# Nanobody substitutions against Flagellin, PadR, transcription factor, DNA.8A

The target was the protein listed as Flagellin, PadR, transcription factor, DNA.8A, and the chain used may be a single domain of it.

Target sequence: MRKDIPLHQYPKDVQIATHMIGLNYKRPYIRHGRRYYKPYRNYFCSALSGPDYETLRKMEKKGYVVSGKPGEKGIYFWMTREGLDWLGEKIRIRIHDPRD

The site combined strand residues, including Val66, Tyr76 and Trp78, with neighbouring loops and charged helical residues such as Glu60, Lys61 and Glu82. The binder was a 121-residue nanobody.

Starting sequence: QVQLVESGGGLVQAGGSLRLSCAASGFTYPPTSVHWYRQAPGKEREWVAAIRLSDGSTHYADSVKGRFTISRDNAKNTVYLQMNSLKPEDTAVYYCNVYAISSDNYLLSYWGQGTQVTVSS

In silico complex, binder last:
């Protein structure tokens, strides 16, 4: 049986993914006993090194995120549909496509 | 207007090879990466491979590693999927999926119409 787990107890890739789509600030809604979330944002700007960067690079190698060109602000990552589906399975939430 | 045209699909015997093409045009913002997905009848869509256009780095699903190669032709705005050692379980419609980043830093995603690959035993 899958249990609700506090965010800080999830693996780091799940924690970063929830942050990328704003789920650490907004709660999912419930419809017909199932949890849903529509992201209002989809991005993460990472330094070009460190544990966040390494985690995001591993996610990129699985197709869960895509990255932009490195710049003065670091490097941006975005969740793909595949990544959103992966995250939804891990946290038991159906994640809609982000807004434009 | 963005246009993505996949081609190169067809019928091939197991063990054979095909090369799929994804030709892209009409982008306001330069593409940042290109992905291939596939979907067999009655199954969920499956991510297959990706190339990051800034540095040419590539990534593959475990089910295709060592058999499929994604590459690009910089001169033609075209990305290829070379599929070797094909198996019947590779039978699917293959979709090109192109990402670009808007000036407002939003991820834009574009899909082609798909090309059928059928691998017979």
């Amino acid at each position: 049986m899958r249990k609700d787990i506090p965010l800080h107890q999830y693996p780091k890739d799940v924690q970063i993914a929830t942050h990328m789509i704003g789920l650490n600030y907004k709660r999912p809604y419930i419809r017909h006993g199932r949890r849903y979330y529509k992201p209002y944002r989809n991005y993460f700007c990472s330094a070009l090194s460190g544990p966040d960067y390494e985690t995001l690079r591993k996610m990129e190698k699985k197709g869960y995120v895509v990255s932009g060109k490195p710049g003065e602000k670091g490097i941006y990552f975005w969740m793909t549909r595949e990544g959103l589906d992966w995250l939804g399975e891990k946290i038991r939430i159906r994640i809609h496509d982000p807004r434009d | 207007q963005v246009q993505l045209v996949e081609s190169g699909g067809g019928l091939v015997q197991a063990g054979g090879s095909l090369r799929l093409s994804c030709a892209a045009s009409g982008f306001t913002y330069p593409p940042t990466s290109v992905h291939w997905y596939r979907q067999a009848p009655g199954k969920e869509r499956e991510w297959v491979a990706a190339i990051r256009l800034s540095d040419g780095s590539t990534h593959y699903a475990d089910s295709v590693k060592g058999r499929f190669t994604i590459s690009r032709d910089n001169a033609k705005n075209t990305v290829y999927l070379q599929m070797n050692s094909l198996k019947p379980e590779d039978t699917a419609v293959y979709y090109c999926n192109v990402y670009a980043i808007s000036s407002d830093n939003y991820l834009l995603s574009y899909w082609g119409q798909g090309t059928q690959v059928t691998v017979s035993s």

Numbering runs sequentially along each chain and follows no antibody scheme. All structures and binding outcomes here came from computation, with nothing measured. Each round modified the current lead, meaning the best design up to that point, and was compared with it.

1. Y106H, in CDR3, left predicted binding unchanged. Histidine lay against target Asp100 just as tyrosine had, so either ring seemed to serve there. The starting design remained the lead.

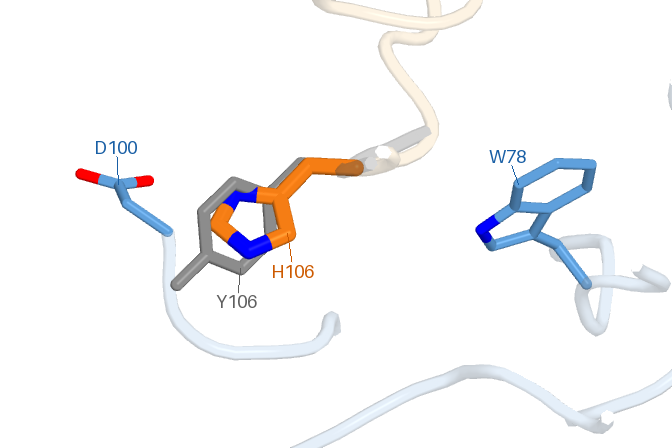
Y106H near target Trp78 and Asp100, with the old side chain gray, the new one orange and target residues blue. Here and below, any dashes link polar atoms that lie close in one sampled model; the discussion ignores those that don't recur across predictions.

2. Y99R, also in CDR3, made the modelled interaction far weaker and was dropped. Tyrosine had rested on target Val66 and Thr80, whereas the arginine variant could not be placed reliably. A flexible, charged side chain was probably a poor replacement for a ring covering nonpolar surface.

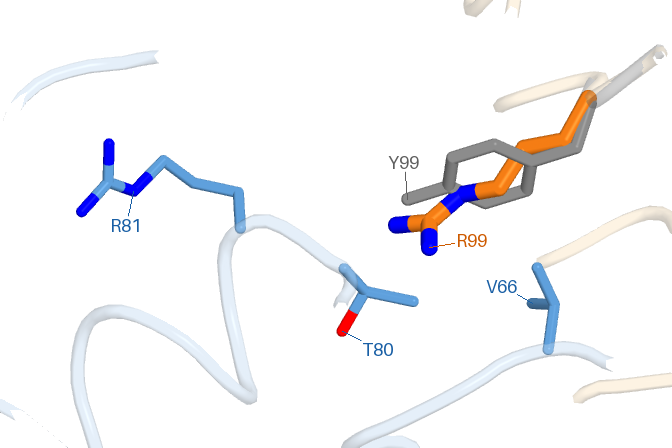
Y99R laid onto the earlier design's pose, with target Val66, Thr80 and Arg81.

3. With S57G in CDR2, predicted binding improved, and the variant became the current lead. Neither serine nor glycine touched the target consistently. Elsewhere, binder Arg52 lost its hydrogen bond to target Ser67, while binder Thr32 gained one to that residue's backbone. Glycine may have let the loops settle differently, an indirect effect that the contacts could not establish.

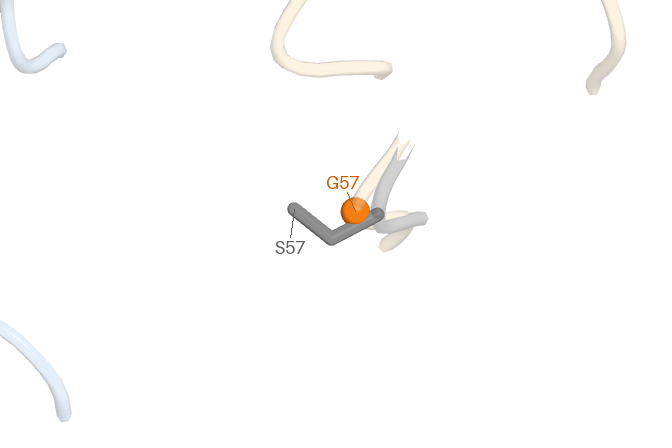
S57G, with no target residue close enough to be drawn.

4. The CDR2 substitution H59D made no appreciable difference to predicted binding, and histidine stayed. It had packed against target Glu60 and Lys61, while aspartate kept only Lys61 and formed a salt bridge with it. The new charge pair may simply have offset the lost packing.

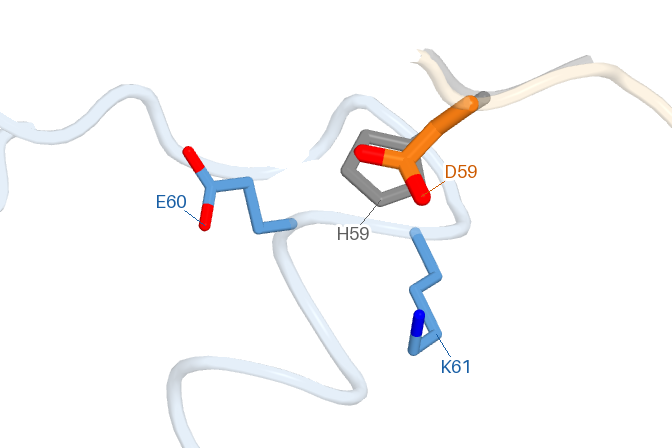
H59D beside target Glu60 and Lys61.

5. I101M, in CDR3, sharply reduced predicted binding and was discarded. Isoleucine had leaned on target Trp78, but with methionine no dependable arrangement of the complex emerged. Since both are hydrophobic, shape was the likelier issue: a compact, branched side chain may fit against this indole better than a long, flexible one.

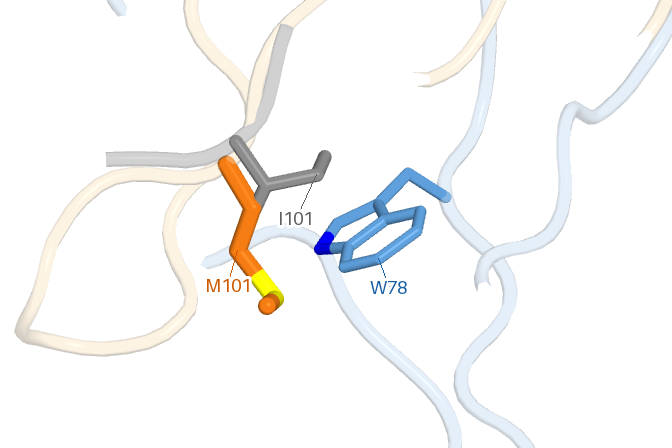
I101M next to target Trp78.

6. Y99F and I101V together strengthened the modelled interaction, and both were carried forward. Phenylalanine kept the contacts with target Val66 and Thr80, valine kept the one with target Trp78, and binder Ser33 now also met target Val66. Shedding a hydroxyl and a methylene may have allowed closer nonpolar packing, although this round alone could not divide the credit.

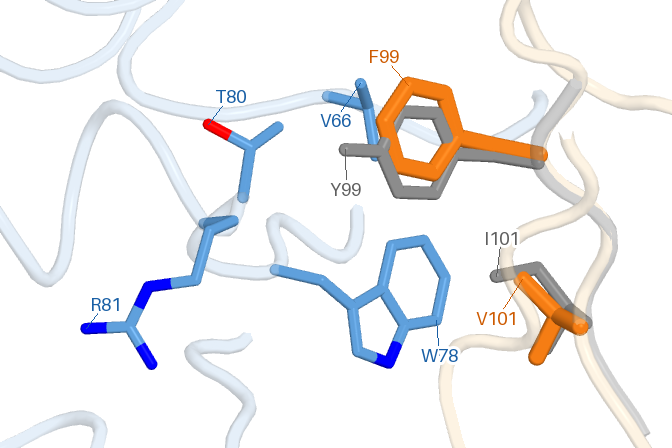
Y99F and I101V with target Val66, Trp78, Thr80 and Arg81.

7. Pairing S54F in CDR2 with Y106G left predicted binding about level, so neither was kept. Binder Ser54 had touched target Lys69, and phenylalanine reached Gly68 as well. Binder Tyr106, by now against target Arg99, gave way to a glycine that only grazed target Trp78. Either a gain and a loss cancelled, or neither contact mattered much.

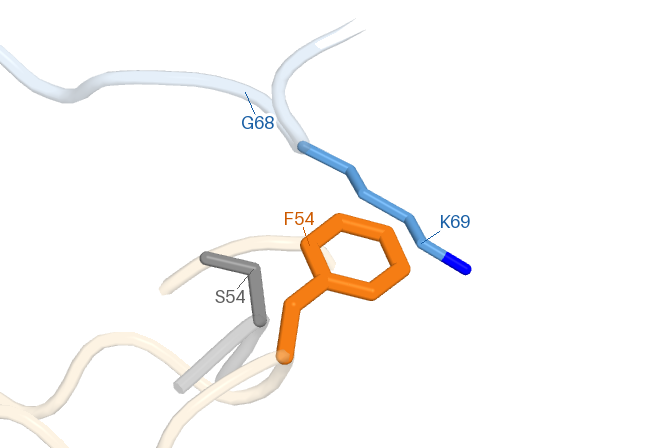
S54F alongside target Gly68 and Lys69.

8. T32I, in CDR1, improved predicted binding and joined the current lead. Threonine had been making only marginal contact with target Ser67, whereas isoleucine packed against both Val66 and Trp78. Replacing a polar group with hydrocarbon plausibly extended the hydrophobic cluster that CDR3 already formed over those two target residues.

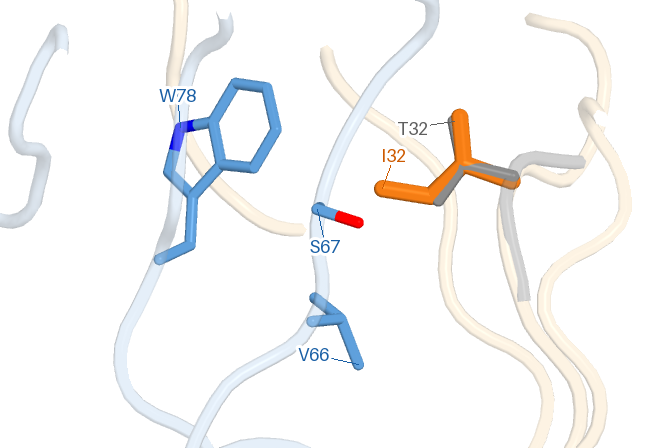
T32I with target Val66, Ser67 and Trp78.

9. After Y106E, the modelled interaction was about as strong as before, and the lead stood. Tyrosine's contact with target Arg99 disappeared, and glutamate found no lasting partner despite its complementary charge. Alongside the histidine and glycine variants, this suggested that position 106 contributed little.

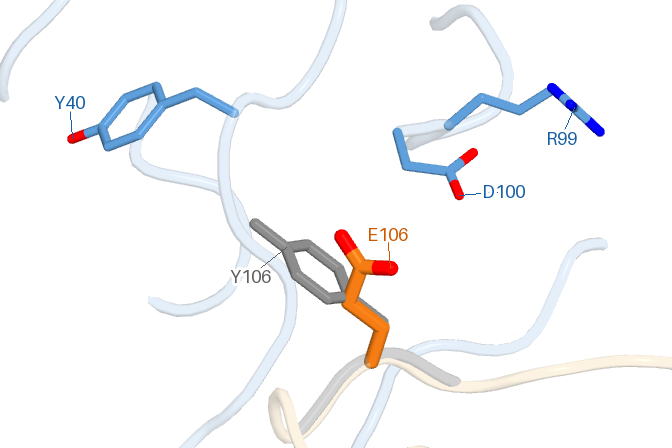
Y106E with target Tyr40, Arg99 and Asp100.

10. Combining S33I in CDR1 with H59Q greatly reduced predicted binding, and the pair was rejected. Isoleucine touched target Val66 as serine had, and glutamine retained target Glu60 and Lys61 while adding a hydrogen bond to Glu60. Binder Arg52 also regained its bond to target Ser67. However, binder Ile32, His35 and Trp47 lost their respective contacts with target Val66, Gly63 and Glu82, and binder Lys65 came near the like-charged target Lys61. Extra bulk at position 33 may have shifted the nanobody, but neither substitution was tested alone.

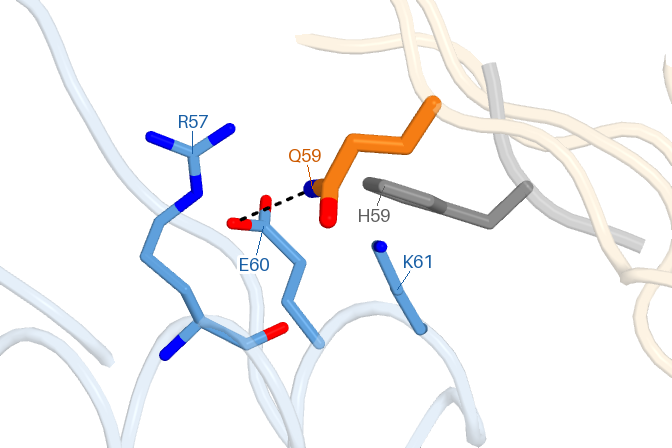
H59Q near target Arg57, Glu60 and Lys61.

11. The modelled interaction got weaker with L107I in CDR3, so leucine was retained. It had spanned target Val66 and Trp78, while isoleucine reached only Trp78. Moving the branch closer to the backbone apparently cost useful packing, even with size and hydrophobicity preserved.

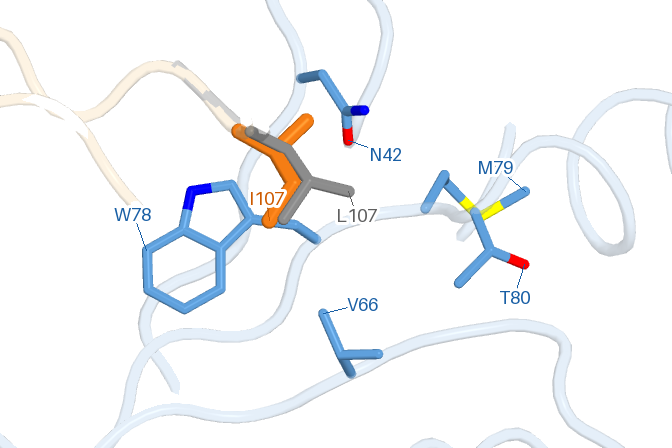
L107I among target Asn42, Val66, Trp78, Met79 and Thr80.

12. V101I, which restored the original residue, had no clear effect on predicted binding, and valine stayed. Both side chains sat against target Trp78. Their equivalence pointed to Y99F as the likelier source of the gain in round 6, though the lead had since acquired Ile32.

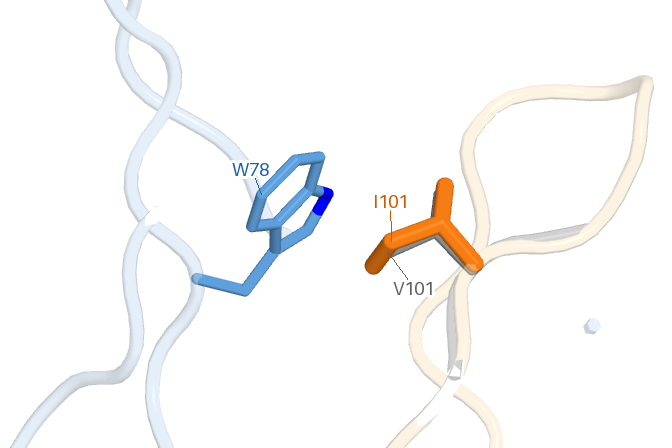
V101I beside target Trp78.

13. Predicted binding held steady with N105Y in CDR3, which was not adopted. Asparagine had packed against target Tyr76 and Trp78 and made a backbone hydrogen bond to Trp78. Tyrosine kept that bond and the Tyr76 contact but lost the Trp78 packing, so the larger ring brought no evident benefit.

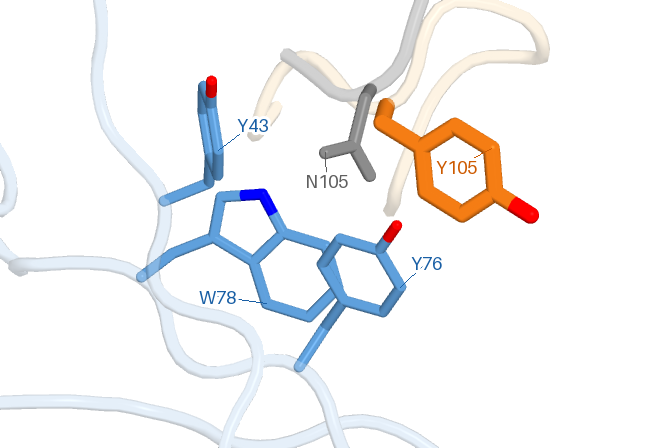
N105Y with target Tyr43, Tyr76 and Trp78.

14. N105G left the modelled interaction essentially unchanged, and the lead again stood. Glycine gave up the packing against target Tyr76 and Trp78 yet preserved the backbone hydrogen bond to Trp78. The main chain therefore seemed to matter more here than the side chain.

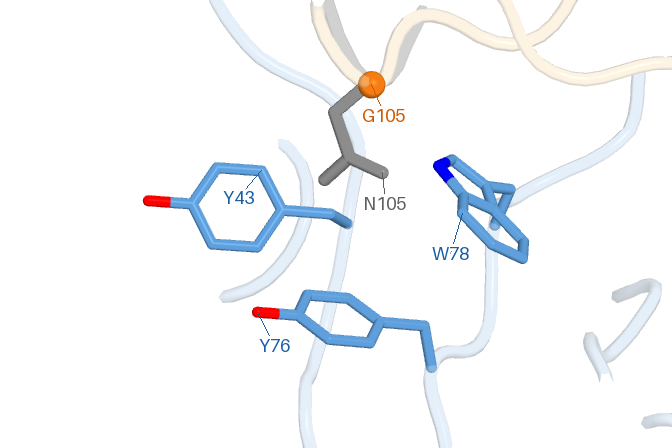
N105G with target Tyr43, Tyr76 and Trp78.

15. When N105W came with L107F, predicted binding fell steeply, and both were set aside. Tryptophan held none of asparagine's contacts, including the backbone bond to target Trp78. Phenylalanine still touched target Val66 and Trp78, as leucine had, but binder Ile32 lost Val66. Two enlarged side chains may have pushed CDR3 out of position, although their separate effects were unknown.

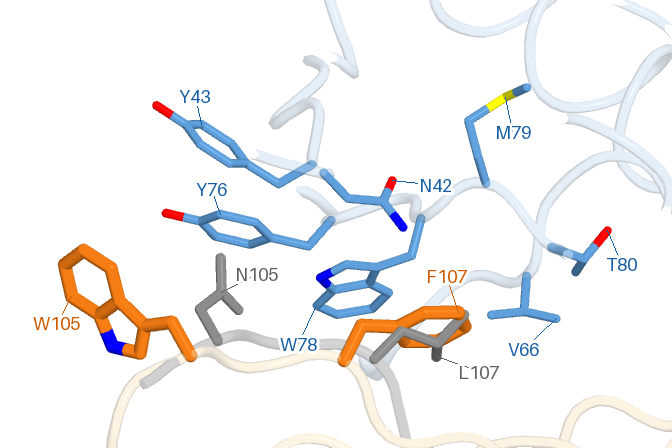
L107F and N105W with target residues including Val66, Tyr76 and Trp78.

16. S54F, this time with D104E in CDR3, produced no real change in predicted binding, and neither was kept. Phenylalanine extended serine's contact with target Lys69 to Gly68 and Pro70, while neither acidic residue at 104 engaged the target steadily. Binder Ile32 again lost target Val66, so that loss alone probably did not explain the large drops in rounds 10 and 15.

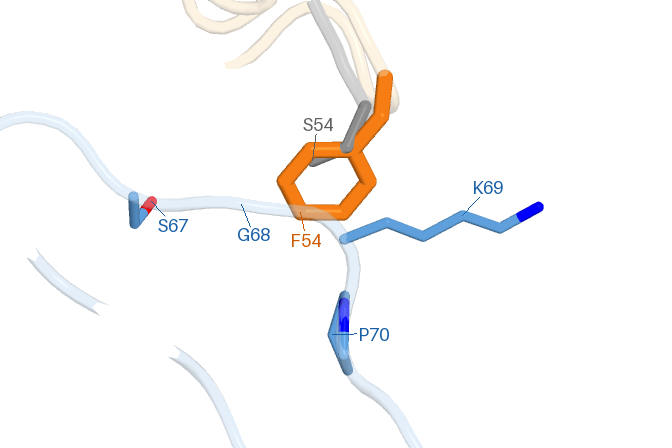
S54F near target Ser67, Gly68, Lys69 and Pro70.

The best design overall came from round 8 and carried T32I, S57G, Y99F and I101V. Its predicted binding was far better than that of the starting design, and its interface was modelled with confidence.

Final sequence: QVQLVESGGGLVQAGGSLRLSCAASGFTYPPISVHWYRQAPGKEREWVAAIRLSDGGTHYADSVKGRFTISRDNAKNTVYLQMNSLKPEDTAVYYCNVFAVSSDNYLLSYWGQGTQVTVSS

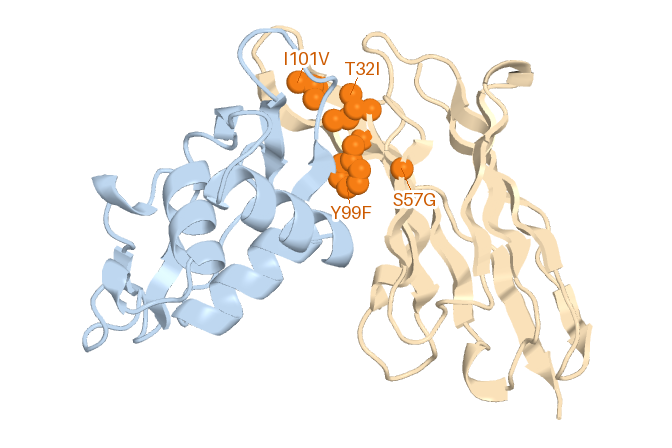
The whole final complex, with the target pale blue, the binder pale orange and side chains that differ from the start as orange spheres.

The predictions favored a closely fitted hydrophobic cluster over target Val66 and Trp78. On the binder, that meant isoleucine at 32, phenylalanine at 99, valine or isoleucine at 101 and leucine at 107. Glycine at 57 helped without steady contact, and position 105 accepted very different residues that kept its backbone bond to target Trp78.

Around this core, binder Arg52 formed a salt bridge with target Glu60, binder Arg45 paired with target Glu82 and Asp85, and binder His35, Tyr37 and Trp47 added packing. These positions were never varied, so their preferences remained untested. The substitutions tried at binder positions 54, 59, 104 and 106 brought no gain.

The predictions argued against arginine at 99, methionine at 101 and isoleucine at 107. They also disfavored the pairs S33I with H59Q and N105W with L107F, both of which added bulk near the core. Overall, they favored nonpolar side chains of matching shape there over larger ones, and gave little reward for extra contacts at the rim.